The target was S-adenosylmethionine decarboxylase proenzyme from Candidatus Firestonebacteria.

Target sequence: MKTIAWHISSKLHKCDPNKLNDFCFIQGVCLESVRVARFNLVNSAAYHHRLPNGKHQGISAVFIIEESHIAIYTYPEYGFAMLDILTCGSEEAAHKCHDFIVKQLKPGSIEKDNGEISGDFIPLKGWKSC

Starting nanobody, numbered sequentially along the chain: QVQLVESGGGSVQAGGSLRLSCAASGRIFSLLAMAWFRQAPGKERENVAVISRLFDTTYYAESVKGRFTISRDNAKNTVYLQMNSLKPEDTAVYYCAASTRFSSAGLSEDAVDYWGQGTQVTVSS

Predicted starting complex, target first:
């Protein structure tokens, strides 16, 4: 039995919609969480969604780290955000990353699910264990 | 896996004070809230107070506001309930609770992930 990853999925309710719709703020918070957790950023992509009237509403952002990823999706119209962290790093680092982002968004309530990805993992013939 | 151990319960005269403690151990970094519940004889268990792990946010039931204070000591992974101006209606079994959920409006029983064994508090008139 080997644990290969840790997963945290959070639903953040009753957030400030202005913070959730602030493109620079959301990206900055997520980038800083990478540093706080001592993860290594590889690449990222972010998109500030547009309504039919051209106004920006809601953000999707994904940050690829050597340890896997951080993803956030904001719904300012509901005061709601989804946060997803997958890492092959330490469980503690995953929670530090999560907790940093949550502290910046200050939700009124949180639904957090977390677990480990475990199994009898044996590398296939000709492939190396990482 | 989180374990919760309460202490500090006992008997006291009305108007007196008690301080309950709840020591948490195990994988506590998954938690977002610690709480106290109580169950009086013949009544349903009710949320008395909540403290968030990440913020300074607390919640208190109306029946205890101004009399009870929830606090924590991060170095000891321990949560406290300071109960002042105790009344006979505060007589109950008090349970420590922990959750991976948080709400500033209190914590419902079904949101609790871990319970302590409970400690009896008896307030005589």
């Amino acid at each position: 039995m080997k644990t290969i990853a840790w997963h945290i999925s959070s639903k953040l309710h009753k957030c400030d919609p202005n913070k959730l719709n602030d493109f620079c703020f959301i990206q900055g918070v997520c980038l800083e969480s990478v540093r706080v957790a001592r993860f290594n950023l590889v690449n990222s992509a972010a998109y500030h969604h547009r309504l039919p009237n051209g106004k920006h509403q809601g953000i999707s952002a994904v940050f690829i780290i050597e340890e896997s990823h951080i993803a956030i999706y904001t719904y300012p119209e509901y005061g709601f955000a989804m946060l997803d962290i997958l890492t092959c790093g330490s469980e503690e680092a995953a929670h530090k990353c999560h907790d940093f982002i949550v502290k910046q968004l200050k939700p009124g309530s949180i639904e957090k699910d977390n677990g480990e990805i475990s199994g009898d993992f044996i590398p296939l013939k000709g492939w190396k264990s990482c | 896996q989180v374990q919760l151990v309460e202490s500090g319960g006992g008997s006291v005269q009305a108007g007196g004070s008690l301080r309950l403690s709840c020591a948490a151990s195990g994988r506590i970094f998954s938690l977002l809230a610690m709480a106290w519940f109580r169950q009086a004889p013949g009544k349903e268990r009710e949320n008395v107070a909540v403290i968030s792990r990440l913020f300074d946010t607390t919640y208190y039931a109306e029946s205890v506001k101004g009399r009870f204070t929830i606090s924590r000591d991060n170095a000891k992974n321990t949560v406290y309930l300071q109960m002042n101006s105790l009344k006979p209606e505060d007589t109950a079994v008090y349970y420590c609770a922990a959750s991976t959920r948080f709400s500033s409006a209190g914590l419902s029983e079904d949101a609790v992930d871990y319970w302590g064994q409970g400690t009896q508090v008896t307030v005589s008139s």

Every structure and every effect on binding described here was computed rather than measured.

## Round 1

R27G/L54M/T100S/F102D changed all three binding loops. In the starting design, the first baseline, Arg27 formed a salt bridge with target Glu91, and Leu54 lay against the target helix at Asp99, Val102 and Lys103. Binder Thr100 and Phe102 hydrogen-bonded to the target backbone at Lys112 and Ile110, respectively.

The calculation strongly disfavored the variant, and it was dropped. No reliable pose emerged, so losing the salt bridge was only one possible cause.

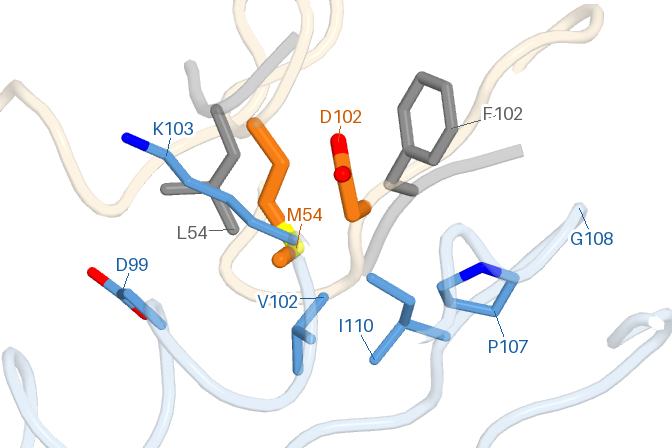
L54M and F102D laid onto the baseline pose near target Asp99, Val102, Lys103 and Ile110, with old side chains gray, new ones orange and target residues blue. These views use one predicted model apiece and draw its polar contacts as dashes; the text goes by what most predictions agree on, which may be fewer bonds.

## Round 2

R27N/F29H/S104Y replaced the arginine paired with target Glu91, a phenylalanine resting on target Glu91 and His95, and a serine sharing a backbone hydrogen bond with target Gly108.

The edits were predicted to diminish binding and were not kept. Asn27 hydrogen-bonded to target Glu91, His29 contacted target His95 and Lys112, and Tyr104 leaned on target Gly108 without the backbone bond. Giving up that bond and a charge pair may have outweighed the new contacts.

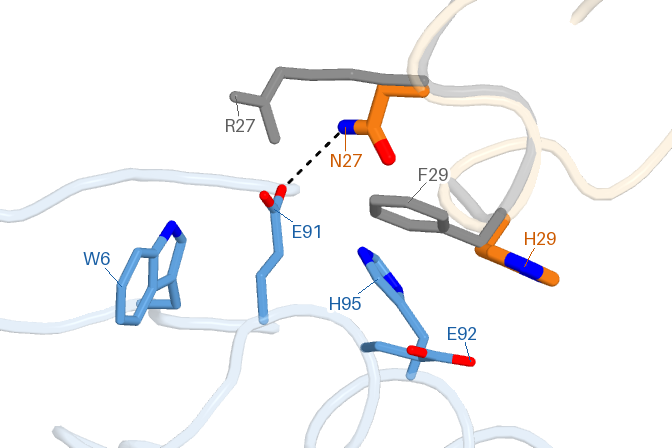
F29H and R27N beside target Glu91, Glu92 and His95.

## Round 3

F29S/S30R/F102Y/S104G altered CDR1 and CDR3. Phe29 had rested on target Glu91 and His95, while binder Ser30, Phe102 and Ser104 made backbone hydrogen bonds with target Lys112, Ile110 and Gly108, respectively.

The variant was expected to be a stronger binder and became the baseline. Ser29 hydrogen-bonded to target Glu92 and Lys112, Arg30 formed a salt bridge with target Glu91, and Arg27 gained one with target Glu116. Binder Tyr102 kept its backbone bond, whereas Gly104 did not. Polar CDR1 side chains plausibly suited this acidic patch, though no edit was tested alone.

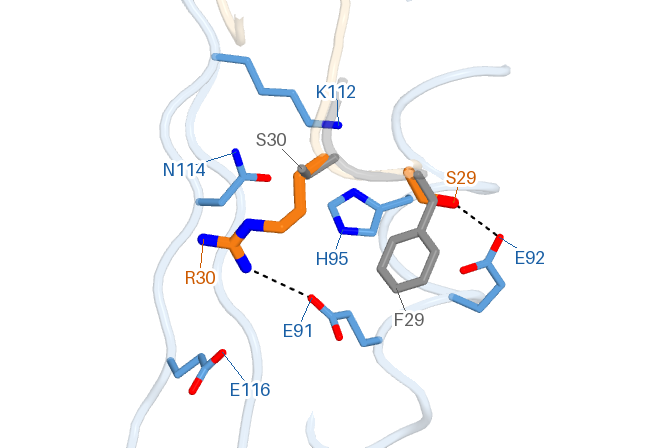
S30R and F29S among target Glu91, Glu92, His95 and Glu116.

## Round 4

Before R27Y/L32R/R53Q, Arg27 paired with target Glu91 and Glu116, and Leu32 sat against target Ile110 and Lys112. Arg53 paired with target Asp99, close to the like charge of target Lys112.

Predicted binding was greatly diminished, so the baseline stood. The variant could not be placed with confidence. Removing salt bridges and putting a positive charge beside target Lys112 were both plausible costs.

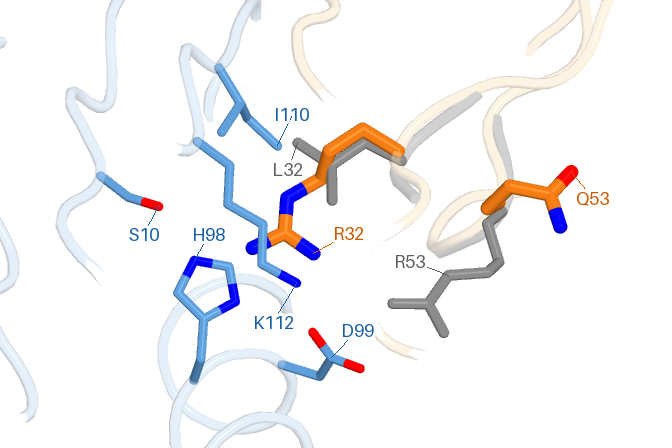
L32R and R53Q overlaid on the baseline pose, with target Asp99, Ile110 and Lys112.

## Round 5

R30S/L54S/S103D/A105L replaced Arg30, which contacted target Glu91, His95 and Asn114, and Leu54 on the target helix. Binder Ser103 had only grazed target Gly108 and Ser109, and Ala105 had no consistent partner.

This set was heavily disfavored by the calculation and discarded. There was no dependable pose to explain why, although serine at binder position 54 may have been too small and polar to cover target Val102.

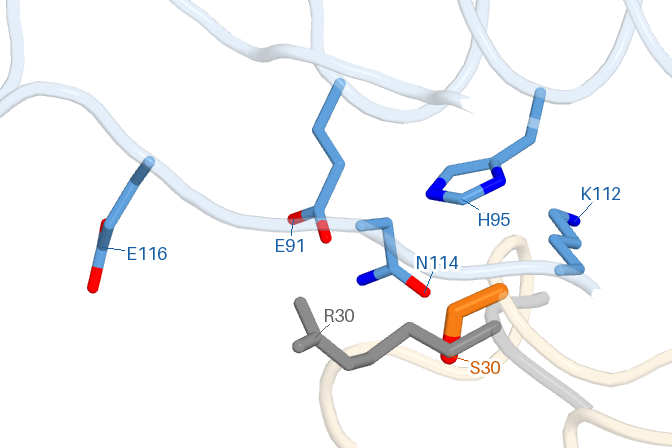
R30S with target Glu91, His95, Lys112 and Asn114.

## Round 6

R30S/L54I/Y102E again replaced the arginine paired with target Glu91 and the leucine on the target helix, along with a tyrosine whose backbone bonded to target Ile110.

The combination was predicted to boost binding and was carried forward. Ser30 made backbone hydrogen bonds to target Lys112 and Asn114, while binder Ile54 and Glu102 preserved their predecessors' contacts. Arg27 lost its bridge to target Glu116, and Phe55 lost touch with target Lys106. The contacts did not clearly explain the gain, but binder Arg30 was evidently dispensable here.

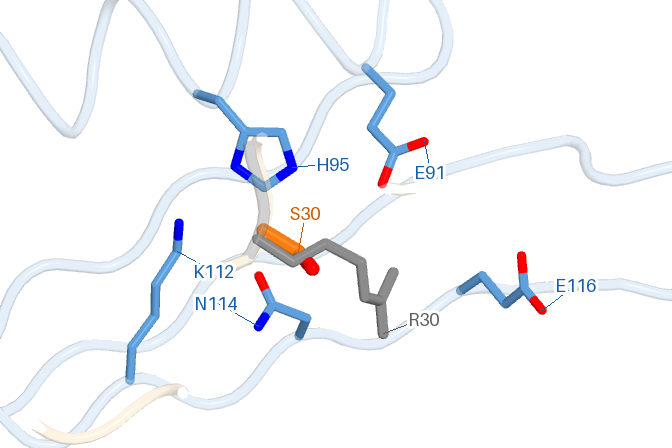
R30S near target Glu91, Lys112, Asn114 and Glu116.

## Round 7

L32I/F55Q exchanged the leucine lying on target Ile110 and Lys112 and the phenylalanine lying on target Val102 and Lys103.

The calculation favored the pair, which joined the baseline. Ile32 kept the same partners. Gln55 touched target Val102 and Pro107 and hydrogen-bonded to the proline's backbone, while binder Glu102 gained packing against target Ile110. An amide can donate a hydrogen bond to a loop carbonyl, as a phenyl ring cannot, which may have helped alongside the reshaped binder residue 32.

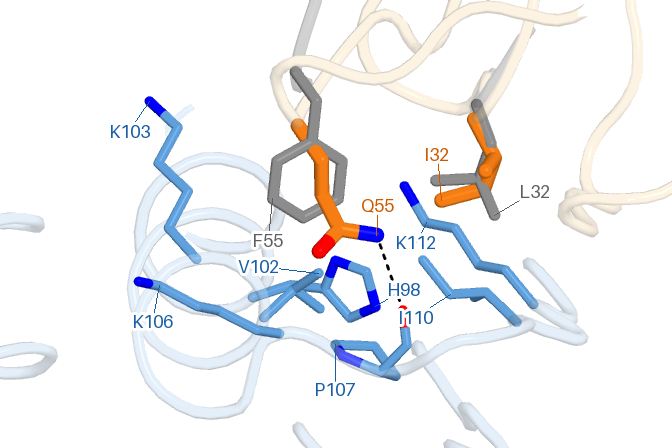
F55Q and L32I with target Val102, Pro107, Ile110 and Lys112.

## Round 8

S29K/I32N/S103G/G104S changed Ser29, hydrogen-bonded to target Glu92, His95 and Lys112, and Ile32, set against target Ile110 and Lys112. Binder Ser103 and Gly104 had only brushed the target around Gly108.

A much weaker binder was expected, and the edits were set aside. The pose was uncertain, but asparagine probably made a poor substitute for nonpolar packing on target Ile110.

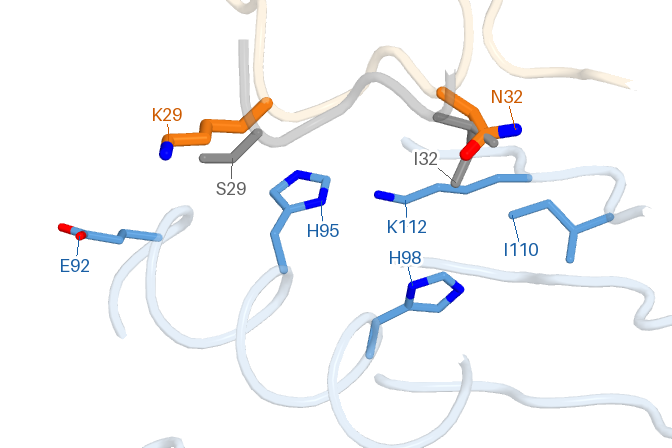
S29K and I32N near target Glu92, His95, Ile110 and Lys112.

## Round 9

S30L/I32R enlarged two CDR1 residues. Ser30 had made backbone bonds to target Lys112 and Asn114, and Ile32 had covered target Ile110 and Lys112.

The pair was predicted to diminish binding sharply and was rejected. As in round 4, arginine at binder position 32 came with no trustworthy pose, consistent with crowding or repulsion near target Lys112. S30L may also have contributed.

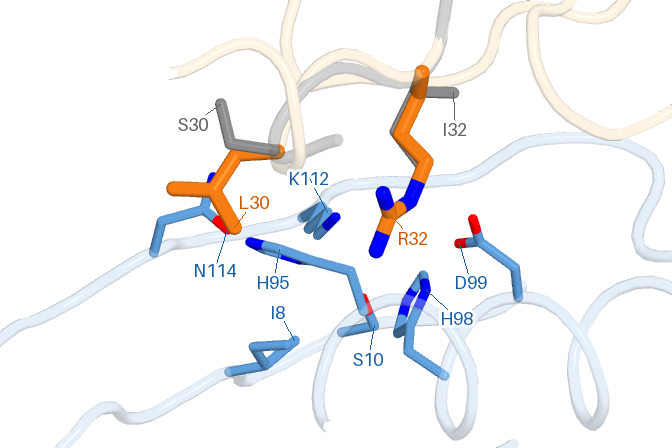
S30L and I32R superimposed on the baseline pose, with target His95, His98, Lys112 and Asn114.

## Round 10

I32Y/D56G/R101I/A105L replaced the isoleucine on target Ile110 and Lys112, as well as Arg101, which touched target Glu111, bonded to the Lys112 backbone and paired with Asp113. Binder Asp56 and Ala105 had no lasting contacts.

The variant was strongly disfavored by the calculation, leaving the baseline unchanged. No convincing pose was found. The bulky tyrosine and the loss of the charge facing target Asp113 were reasonable suspects.

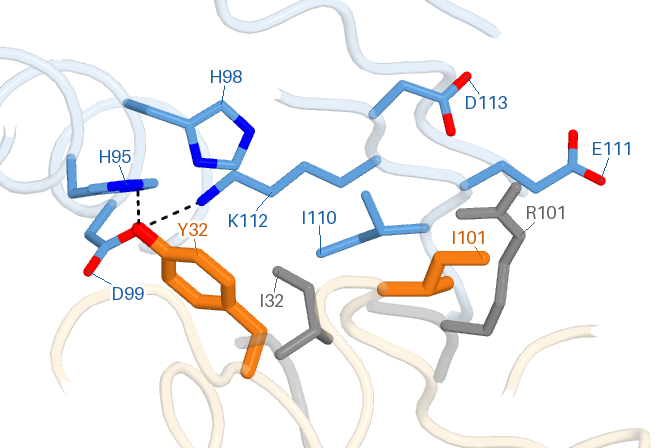
I32Y and R101I beside target Ile110, Glu111, Lys112 and Asp113.

## Round 11

R27Y/S29H/S103Q altered the binder's salt-bridge partner for target Glu91, its hydrogen-bond partner for target Glu92, and a serine skimming target Gly108 and Ser109.

This design was expected to be a far weaker binder and was not retained. Tyr27 and His29 lay against the target glutamates without those polar interactions, and binder Gln103 stayed peripheral. Simply covering the acidic patch seemed insufficient.

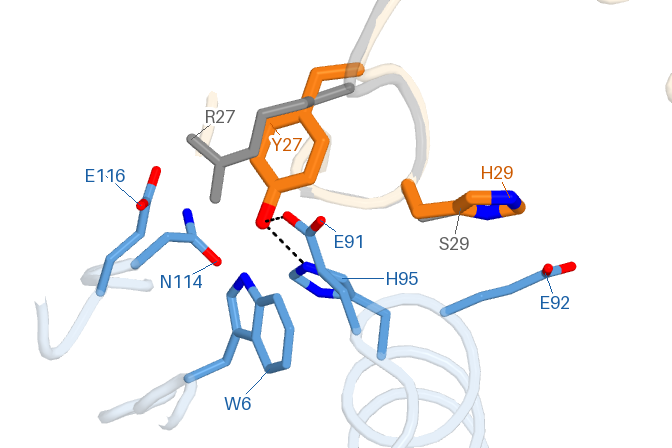
S29H and R27Y with target Glu91, Glu92 and His95.

## Round 12

R27L/S29G/L31P stayed within CDR1, where Arg27 and Ser29 engaged target Glu91 and Glu92, and Leu31 scarcely reached target Lys112.

The edits were predicted to diminish binding greatly, and the baseline remained. Leu27 and Pro31 found no stable partners, and Gly29 kept only backbone bonds. Binder Ile28 now touched target Glu92, but this apparently could not replace the polar interactions with both glutamates.

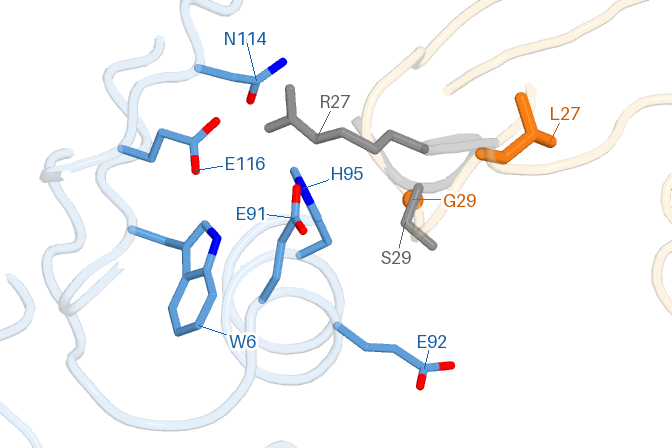
S29G and R27L near target Glu91, Glu92 and His95.

## Round 13

Before R27K/Q55Y/E102T, Arg27 paired with target Glu91, Gln55 contacted target Val102 and Pro107, and binder Glu102 shared a backbone bond with target Ile110.

The calculation disfavored the set by a wide margin, so it was dropped. Binder Lys27 kept the salt bridge, and Tyr55 kept the bond to target Pro107. However, Thr102 hardly met target Ile110, and Ser29 lost its bond to target Glu92. Those two losses may have driven the result.

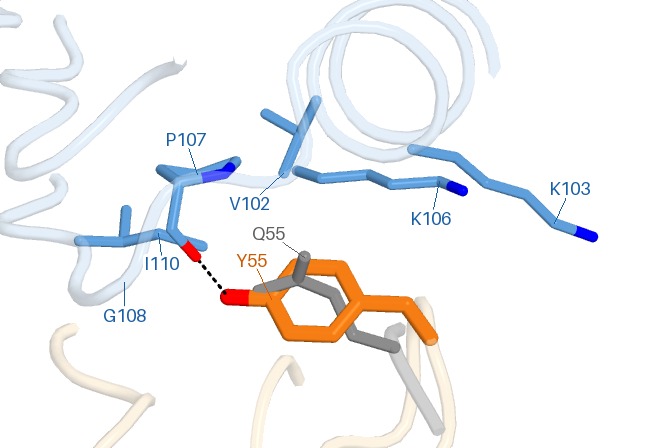
Q55Y among target Val102, Pro107 and Ile110.

## Round 14

S29N/S30V/T100G/S103G removed four hydroxyl groups. Ser29 had bonded to target Glu92, Ser30 to target Lys112 and Asn114, and Thr100 to the target Lys112 backbone. Binder Ser103 made only glancing contact.

A weaker binder was expected, and none of the edits was kept. Asn29 lacked the bond to target Glu92. Backbone pairing with target Lys112 and Ile110 moved from binder residues 100 and 102 to 101 and 103, leaving Glu102 near target Glu111. This shift and the resulting charge repulsion probably contributed.

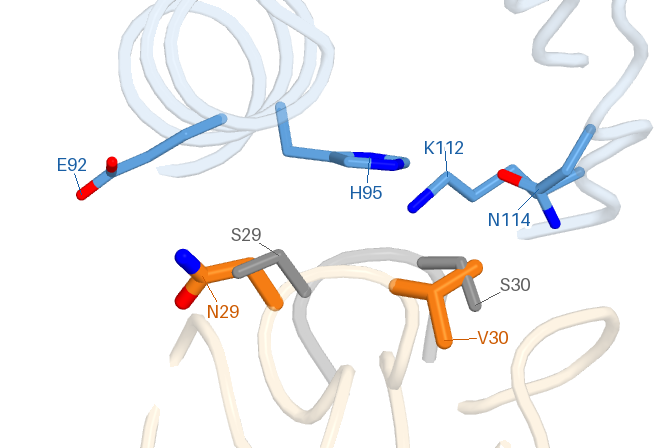
S29N and S30V with target Glu92, His95, Lys112 and Asn114.

## Round 15

S29N/Q55M replaced the binder residues hydrogen-bonded to target Glu92 and to the backbone of target Pro107.

The pair was disfavored by the calculation and left out. Asn29 retained contacts with target His95 and Lys112 but not Glu92, and Met55 rested on target Lys106 instead. Either missing hydrogen bond could have mattered.

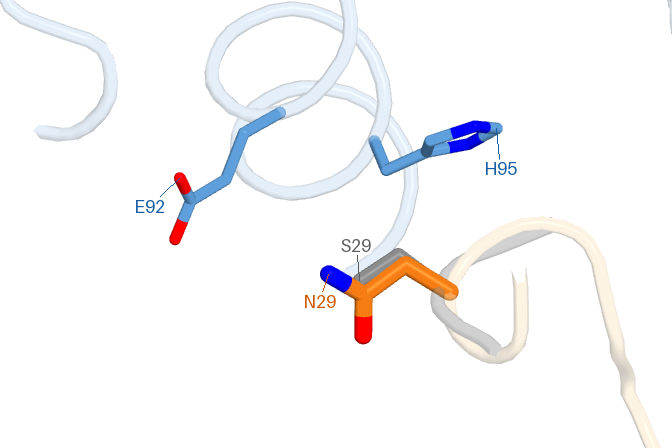
S29N beside target Glu92 and His95.

## Final design and target preferences

The best design came from round 7 and was expected to be a much stronger binder than the start. It carried F29S/L32I/L54I/F55Q/F102E/S104G, with position 30 back at serine.

Final sequence: QVQLVESGGGSVQAGGSLRLSCAASGRISSLIAMAWFRQAPGKERENVAVISRIQDTTYYAESVKGRFTISRDNAKNTVYLQMNSLKPEDTAVYYCAASTRESGAGLSEDAVDYWGQGTQVTVSS

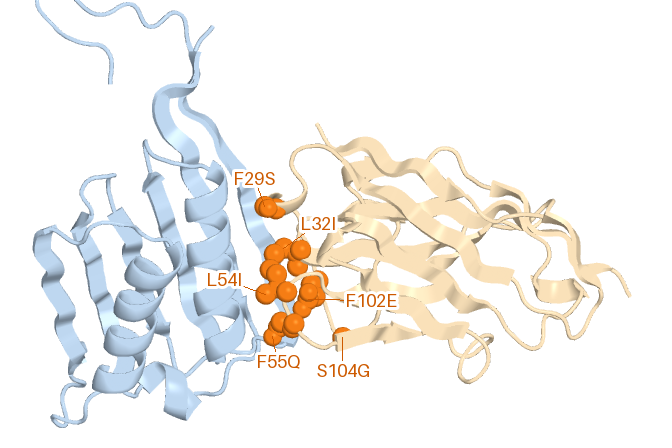
The final complex, with the target pale blue, the binder pale orange and side chains that differ from the start as orange spheres.

The predictions favored a binder that paired its CDR3 backbone with the target strand. Binder Thr100 and Glu102 bonded to target Lys112 and Ile110, with the positive Arg101 between them reaching target Asp113. Phenylalanine, tyrosine and glutamate all supported the backbone bond at binder position 102.

Against the target's acidic Glu91 and Glu92, the preferred binder residues were a positive Arg27 and a small, hydrogen-bonding Ser29, with serine sufficient at position 30. Branched aliphatic side chains suited binder positions 32 and 54, facing target Ile110 and Val102, and glutamine at 55 supplied a donor for the target Pro107 backbone.

The calculation disfavored variants that replaced binder Arg27 or Ser29, put arginine, asparagine or tyrosine at position 32, or disturbed the CDR3 backbone pairing. Because every round combined edits, these preferences for individual positions remained inferences.